# Nanobody designs against a Denitrovibrio PAS domain-containing protein

Target, a PAS domain-containing protein from Denitrovibrio: MDDVCGAMVQMDLDGRIISWNQSAENILGFKEEEVLGINGVQNIFVNNVGDEDMLDVAKTGEVYYSFESYVRNSNGEMQPVALVTSPISDEEGTVTGVTILISNILLI

Starting nanobody, numbered sequentially along the chain: QVQLQESGGGLVQAGGSLRLSCAASGNSGVILIMGWYRQAPGKEREFVAAIALNGQTKYADSVKGRFTISRDNAKNTVYLQMNSLKPEDTAVYYCASLFFNYWGQGTQVTVSS

Here is the predicted structure of the unmutated complex.
Amino acid sequence: MDDVCGAMVQMDLDGRIISWNQSAENILGFKEEEVLGINGVQNIFVNNVGDEDMLDVAKTGEVYYSFESYVRNSNGEMQPVALVTSPISDEEGTVTGVTILISNILLI
Amino acid sequence: QVQLQESGGGLVQAGGSLRLSCAASGNSGVILIMGWYRQAPGKEREFVAAIALNGQTKYADSVKGRFTISRDNAKNTVYLQMNSLKPEDTAVYYCASLFFNYWGQGTQVTVSS
């Protein structure tokens, strides 16, 4: 049974996409091979004015929550989403990236 | 795996109040966002309210000002206080984890006119 129902995306601290799961493809319309290595902040997670830079929050080690975010989908539309960003840390506790969970808060 | 169990549903007259609870158990770790959804007979399931671990909330427009979601993180429990209930609030109410597709079995709320 698949326990994950929302999109899961990982980016490095430069904002480059390093993973993109099937739910991200379903919700946002991009295939993984289309987005790996592309800068997600510039292309997908653009212009969340009023939210702090999700990479800057992750560098502090904190989890960021937003019910009022928008992401750009494969049709070029800004799509309303709930998102949570969690830092990715190495074995020494140094932040190296971010995991982003994305959900269409209107039902699956 | 996480198990979600709703409670607190029942029959209430219009204008009345109910408080729903959703207890999470199992080997879930931290549940980041919990929400309430409802489904009336013959209708699609709809979003009611959600609360994040840090206390941020979101409500459907139809319930703003009448419903309040809250959580007790120590008990892994989320509550939905429903005030000023209307017949159109009649539905099965489900709690859910937004990112991990965990759903309770639902609790019936019936609001009589």

All structures and outcomes came from comparing computed predictions of the interface, and none was measured.

## Design 1

Binder Ala52, in CDR2, packed against target Tyr65 and Phe67 and was mutated to Trp. Next to the incumbent, the starting nanobody, this variant was predicted to bind far worse and was dropped. It had no reliable pose, probably because an indole could not fit where a methyl group had sat.

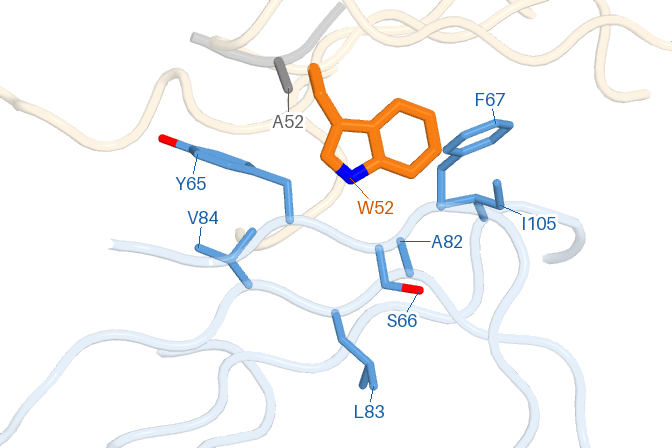
Ala52 to Trp near target Tyr65, Phe67 and Val84, with the old side chain gray, the new one orange and target residues blue. The close-ups each come from a single predicted structure, whose polar contacts are dashed; some don't hold up in repeat predictions, and the text doesn't count them.

## Design 2

Leu32 to Met changed a CDR1 residue resting on target Tyr65 and Val84. Taken alone, the mutation was expected to leave binding about as tight, and the incumbent stayed. Met only grazed target Tyr65, Val84, Ser86 and Leu101, perhaps trading closeness for reach.

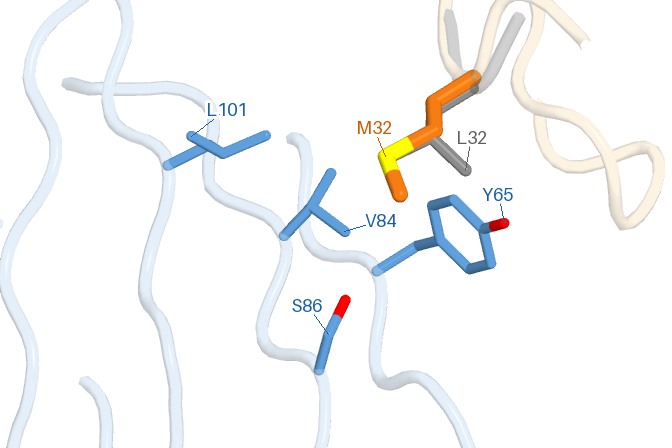
Leu32 to Met with target Tyr65, Val84, Ser86 and Leu101.

## Design 3

Binder Phe99, in CDR3, was mutated to Pro. It had packed on target Val84, Leu101, Ile102 and Ser103 and shared a backbone hydrogen bond with target Cys5. With Pro99, the binder's predicted hold was far weaker, so Phe stayed. No dependable pose emerged. Proline probably covered too little of these strands and constrained the loop.

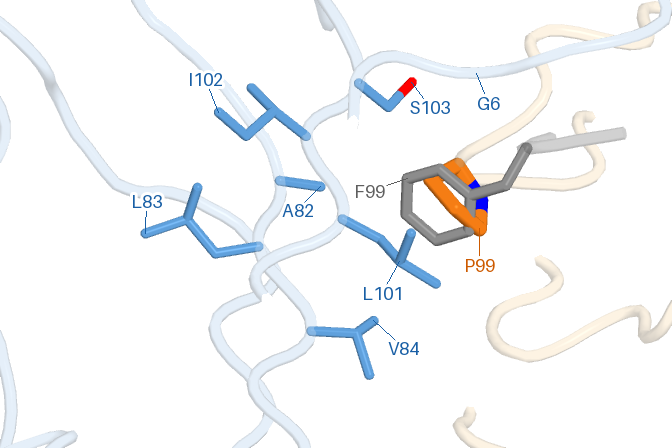
Phe99 to Pro with target Val84, Leu101, Ile102 and Ser103.

## Design 4

Leu53 to Phe in CDR2 was paired with Leu98 to Ile in CDR3. The leucines had touched target Tyr65 and Ile105, respectively. Next to the incumbent, the variant was predicted to bind better, and both mutations were kept.

Phe53 only brushed target Tyr65, while Ile98 packed on target Ile105 and Leu107 and made a backbone hydrogen bond to target Ser103. In the binder's framework, Tyr37 moved its hydrogen bond from the backbone of target Ile105 to Leu106, and Phe47 left target Ile105 for Leu107 and Ile108. Binder Gln56 lost its bond to target Tyr65. The target's hydrophobic tail may have settled more favorably, though neither mutation could be credited separately.

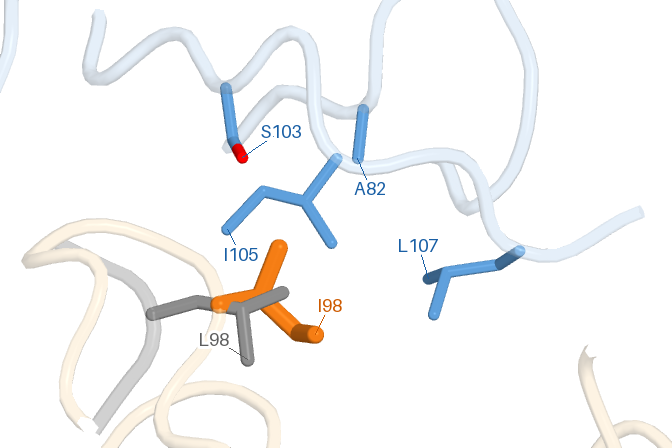
Leu98 to Ile with target Ser103, Ile105 and Leu107.

## Design 5

Ala52 to Pro came with Phe100 to Leu in CDR3. Ala52 had lain against target Tyr65 and Phe67, and Phe100 against target Cys5 and Gly6. Together, the mutations were expected to weaken binding greatly, and neither was retained. The complex could not be placed confidently, leaving each mutation's share unclear.

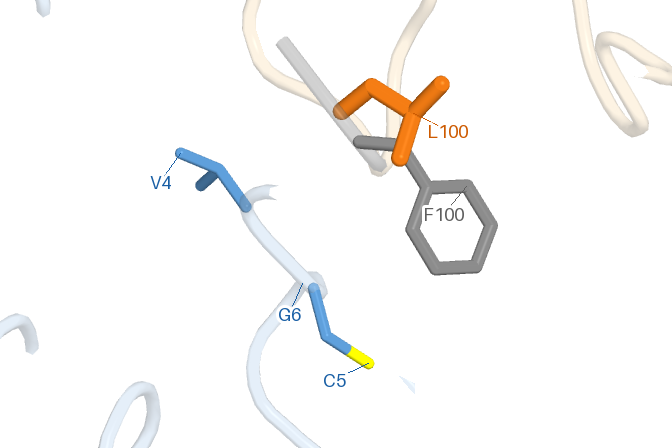
Phe100 to Leu with target Val4, Cys5 and Gly6.

## Design 6

CDR2 received Asn54 to Arg and Gln56 to Glu, at residues touching target Tyr65 and Phe67, respectively. With this pair, the modelled binder held the target less firmly, and the incumbent stood. Both contacts survived, and Arg54 added a hydrogen bond to the backbone of target Val63. The contacts did not explain the decline, although charges beside these rings may have been costly to desolvate.

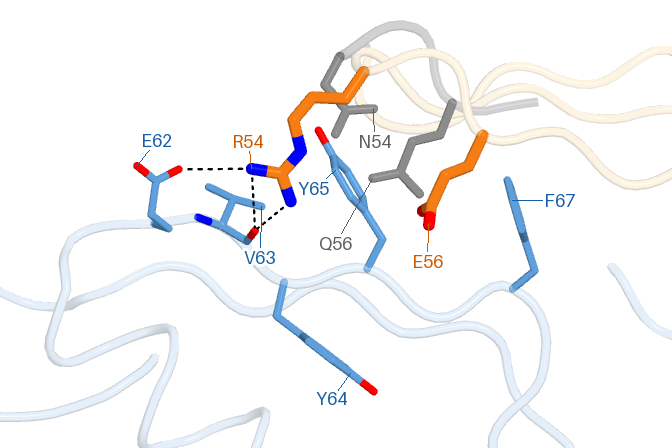
Asn54 to Arg and Gln56 to Glu with target Val63, Tyr65 and Phe67.

## Design 7

Ala52 to Pro was made by itself, again beside target Tyr65 and Phe67. Compared with the incumbent, the variant was predicted to bind far worse and was discarded. It lacked a trustworthy pose, so this mutation could have accounted for the result of design 5. Like Trp, Pro may have upset a close fit, here by distorting the backbone.

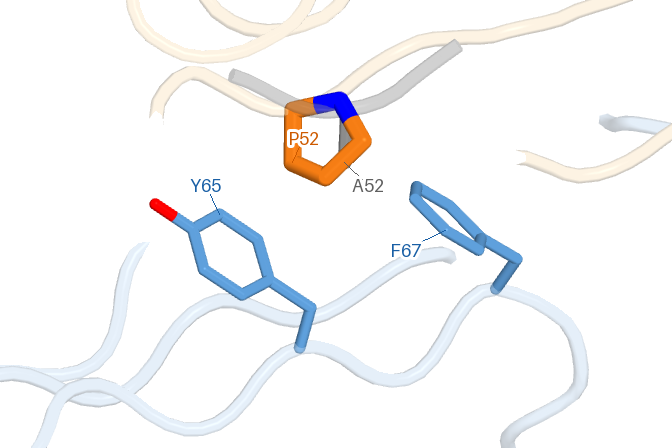
Ala52 to Pro with target Tyr65 and Phe67.

## Design 8

Ala50 to Gly joined Ala52 to Trp in CDR2. Both alanines had touched target Phe67, with Ala50 also meeting target Leu107 and Ala52 target Tyr65. As a pair, the mutations were expected to loosen binding severely and were left behind. No pose was convincing. Any room freed by glycine apparently could not accommodate the tryptophan.

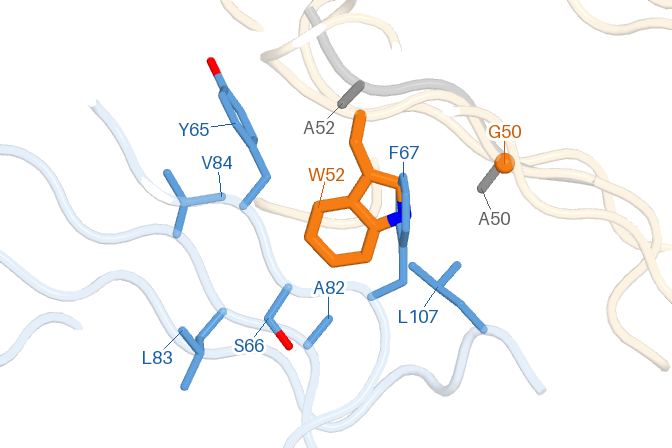
Ala50 to Gly and Ala52 to Trp, laid onto the earlier design's pose, with target Tyr65, Phe67 and Leu107.

## Design 9

Binder Phe53, in light contact with target Tyr65, was mutated to Ile. With Ile53, the binder was predicted to hold less firmly, so Phe remained. Ile packed on target Tyr65, but binder Leu32 lost that ring and binder Ala50 lost target Phe67. The branched side chain may have nudged its neighbors out of place.

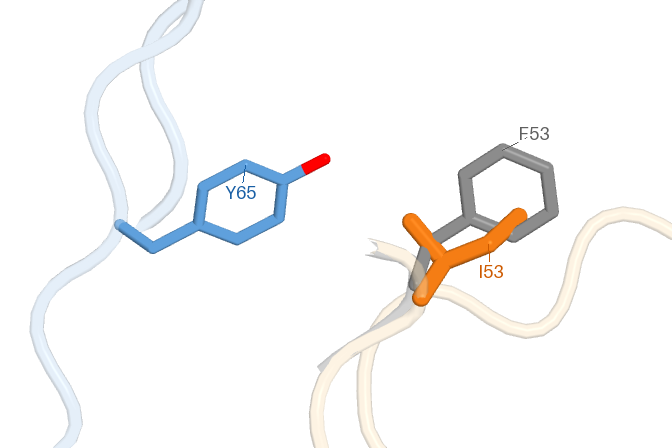
Phe53 to Ile with target Tyr65.

## Design 10

Phe99 to Pro was combined with Phe100 to Tyr. Phe99 had covered target Ala82, Leu83, Val84, Leu101, Ile102 and Ser103, and Phe100 had touched target Cys5 and Gly6. Next to the incumbent, computed binding was far worse, and both mutations were dropped. The pose was unreliable, as in design 3, making proline the likely cause and leaving Tyr100 unresolved.

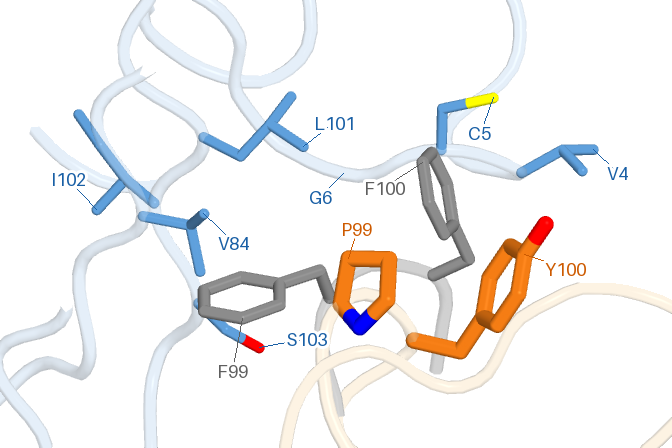
Phe99 to Pro and Phe100 to Tyr with target Cys5, Gly6, Val84 and Leu101.

## Design 11

Phe99 to Leu altered the same binder residue, which lay across the target strands carrying Val84 and Leu101. Taken alone, the mutation was expected to tighten binding, and the variant became the incumbent. Leu packed on target Val84, Leu101 and Ile102, a smaller footprint, and binder Ala50 lost target Phe67. A compact aliphatic group may have fitted better than the ring while, unlike proline, leaving the backbone free.

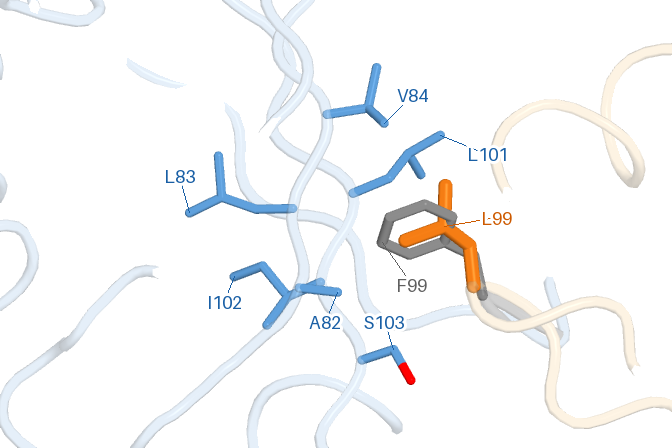
Phe99 to Leu with target Val84, Leu101 and Ile102.

## Design 12

Leu32 to Asn accompanied Phe53 to Tyr, at residues then packing on target Val84 and Tyr65, respectively. With both, the modelled binder held the target less firmly, and neither was kept. Those contacts persisted, and binder Phe100 gained target Leu101. A polar amide against valine was a plausible cost, but it was not separated from the added hydroxyl.

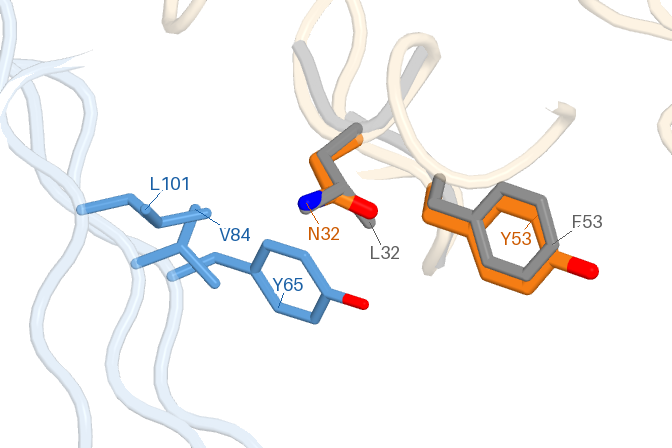
Leu32 to Asn and Phe53 to Tyr with target Tyr65, Val84 and Leu101.

## Design 13

Binder Asn54, which rested on target Tyr65, was mutated to Val. Beside the incumbent, the variant was predicted to bind far worse and was set aside. Val still touched the ring, so contacts gave no explanation. Asparagine adopts turn conformations that valine, and to a lesser degree arginine, disfavor, and CDR2 may have needed one.

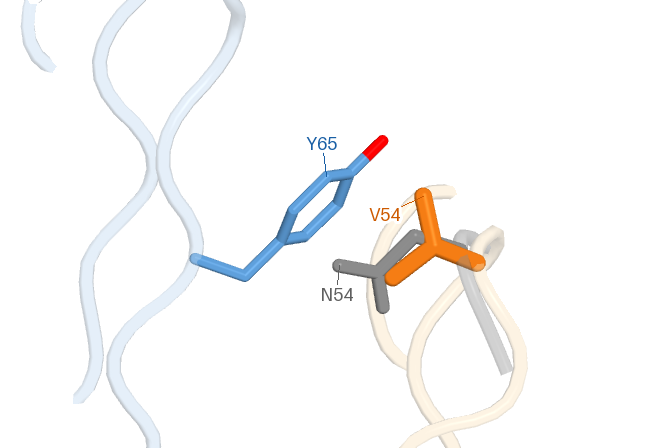
Asn54 to Val with target Tyr65.

## Design 14

Lys58 to Pro changed a CDR2 residue that packed on target Phe67 and Leu107, formed a salt bridge with target Glu68 and hydrogen-bonded to the backbone of target Leu107. On its own, the mutation was expected to weaken binding greatly, so Lys stayed.

Pro kept only target Phe67. Binder Leu32, Phe53 and Leu99 also lost target Val84, Tyr65 and Ile102, respectively. Losing lysine's charge and reach probably unsettled the wider interface.

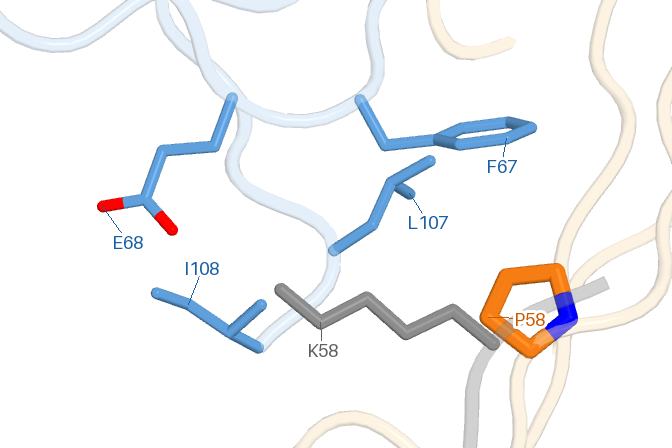
Lys58 to Pro with target Phe67, Glu68 and Leu107.

## Design 15

Gly29 to Glu in CDR1 was paired with Phe53 to Lys. Gly29 had no consistent target contact, and Phe53 lay on target Tyr65. With these mutations, the binder was predicted to hold more firmly, and both were carried forward.

Glu29 reached target Leu101, Lys53 packed on target Tyr65, and binder Tyr102 gained a hydrogen bond to the backbone of target Val4. Both long side chains could plausibly pack with their methylenes while keeping their charges solvated, but neither was tested alone.

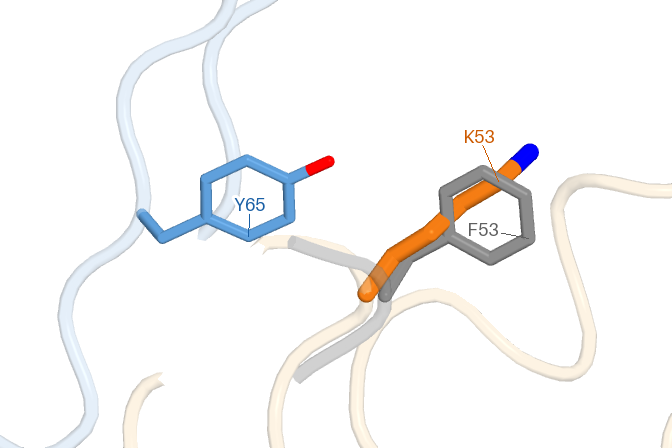
Phe53 to Lys with target Tyr65.

## Design 16

Binder Ser97, in CDR3, just grazed target Ile105 and was mutated to Gly. Relative to the incumbent, the variant was predicted to bind far worse and was not kept. Gly made no lasting contact, binder Glu29 lost target Leu101, and binder Tyr102 lost its bond to target Val4. Serine may have mattered mainly by steadying the loop.

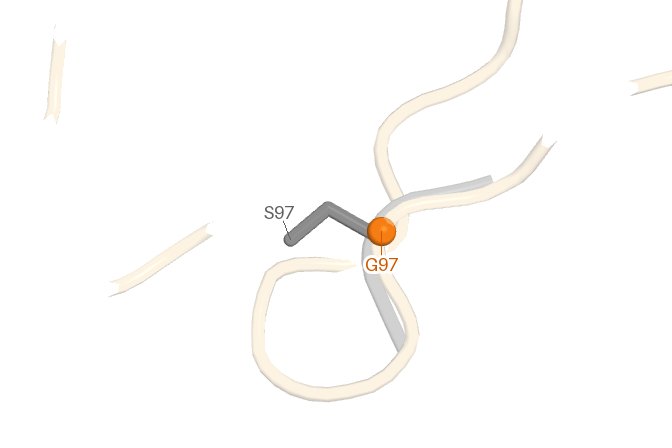
Ser97 to Gly, with no target residue close enough to be drawn.

## Design 17

Ala50 to Ile came with Tyr102 to Phe in CDR3. Ala50 had touched target Leu107, while Tyr102 had packed on target Val4 and hydrogen-bonded to its backbone. Together, the mutations were expected to make binding much weaker, and the incumbent remained.

Ile50 touched target Phe67 and Leu107, but Phe102 disengaged, binder Lys58 lost both interactions with target Leu107, and binder Trp103 lost target Ile105. Crowding by isoleucine and the missing hydroxyl could each have contributed.

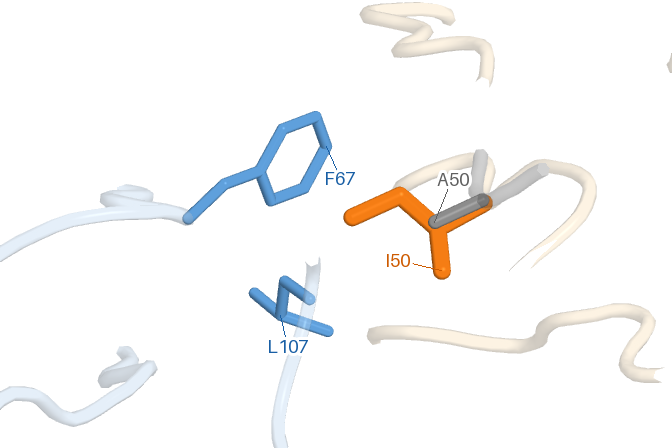
Ala50 to Ile with target Phe67 and Leu107.

## What the predictions favored

The best overall was design 15: QVQLQESGGGLVQAGGSLRLSCAASGNSEVILIMGWYRQAPGKEREFVAAIAKNGQTKYADSVKGRFTISRDNAKNTVYLQMNSLKPEDTAVYYCASILFNYWGQGTQVTVSS

It differed from the start by Gly29 to Glu, Leu53 to Lys, Leu98 to Ile and Phe99 to Leu. It was predicted to bind far better, with a confidently modelled interface.

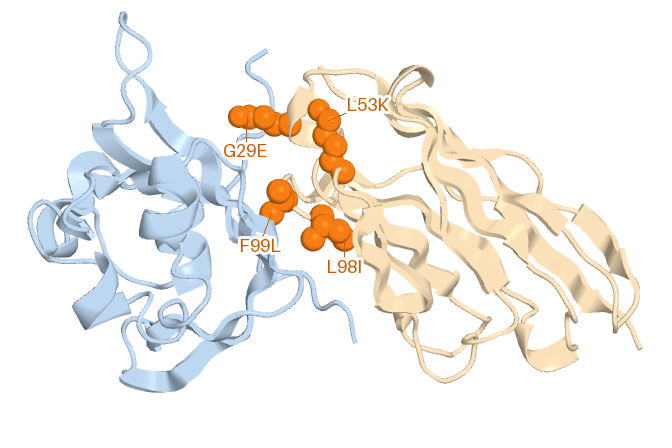
The final complex, with the target pale blue, the binder pale orange and side chains that differ from the start as orange spheres.

The predictions favored close, largely hydrophobic packing. Target Tyr65 and Phe67 suited a small Ala at binder position 52, with Asn54 nearby and Lys58 reaching target Glu68 and Leu107. The strands around target Val84 and Leu101 suited aliphatic binder residues, namely Leu32 (or Met), Ile33 and especially Leu99. Binder Ile98, Phe47 and Tyr37 held the target's tail from Ile105 to Ile108, and binder Tyr102 engaged target Val4. Glu29 and Lys53 were favored as a pair.

In the binder, the predictions disfavored Pro at 52, 58 or 99, Trp at 52, Ile at 53, Val at 54 and Gly at 97. Replacing Ala50 or Tyr102 also looked risky, though only combinations were tested. Extra bulk or an added contact was no assurance of better predicted binding.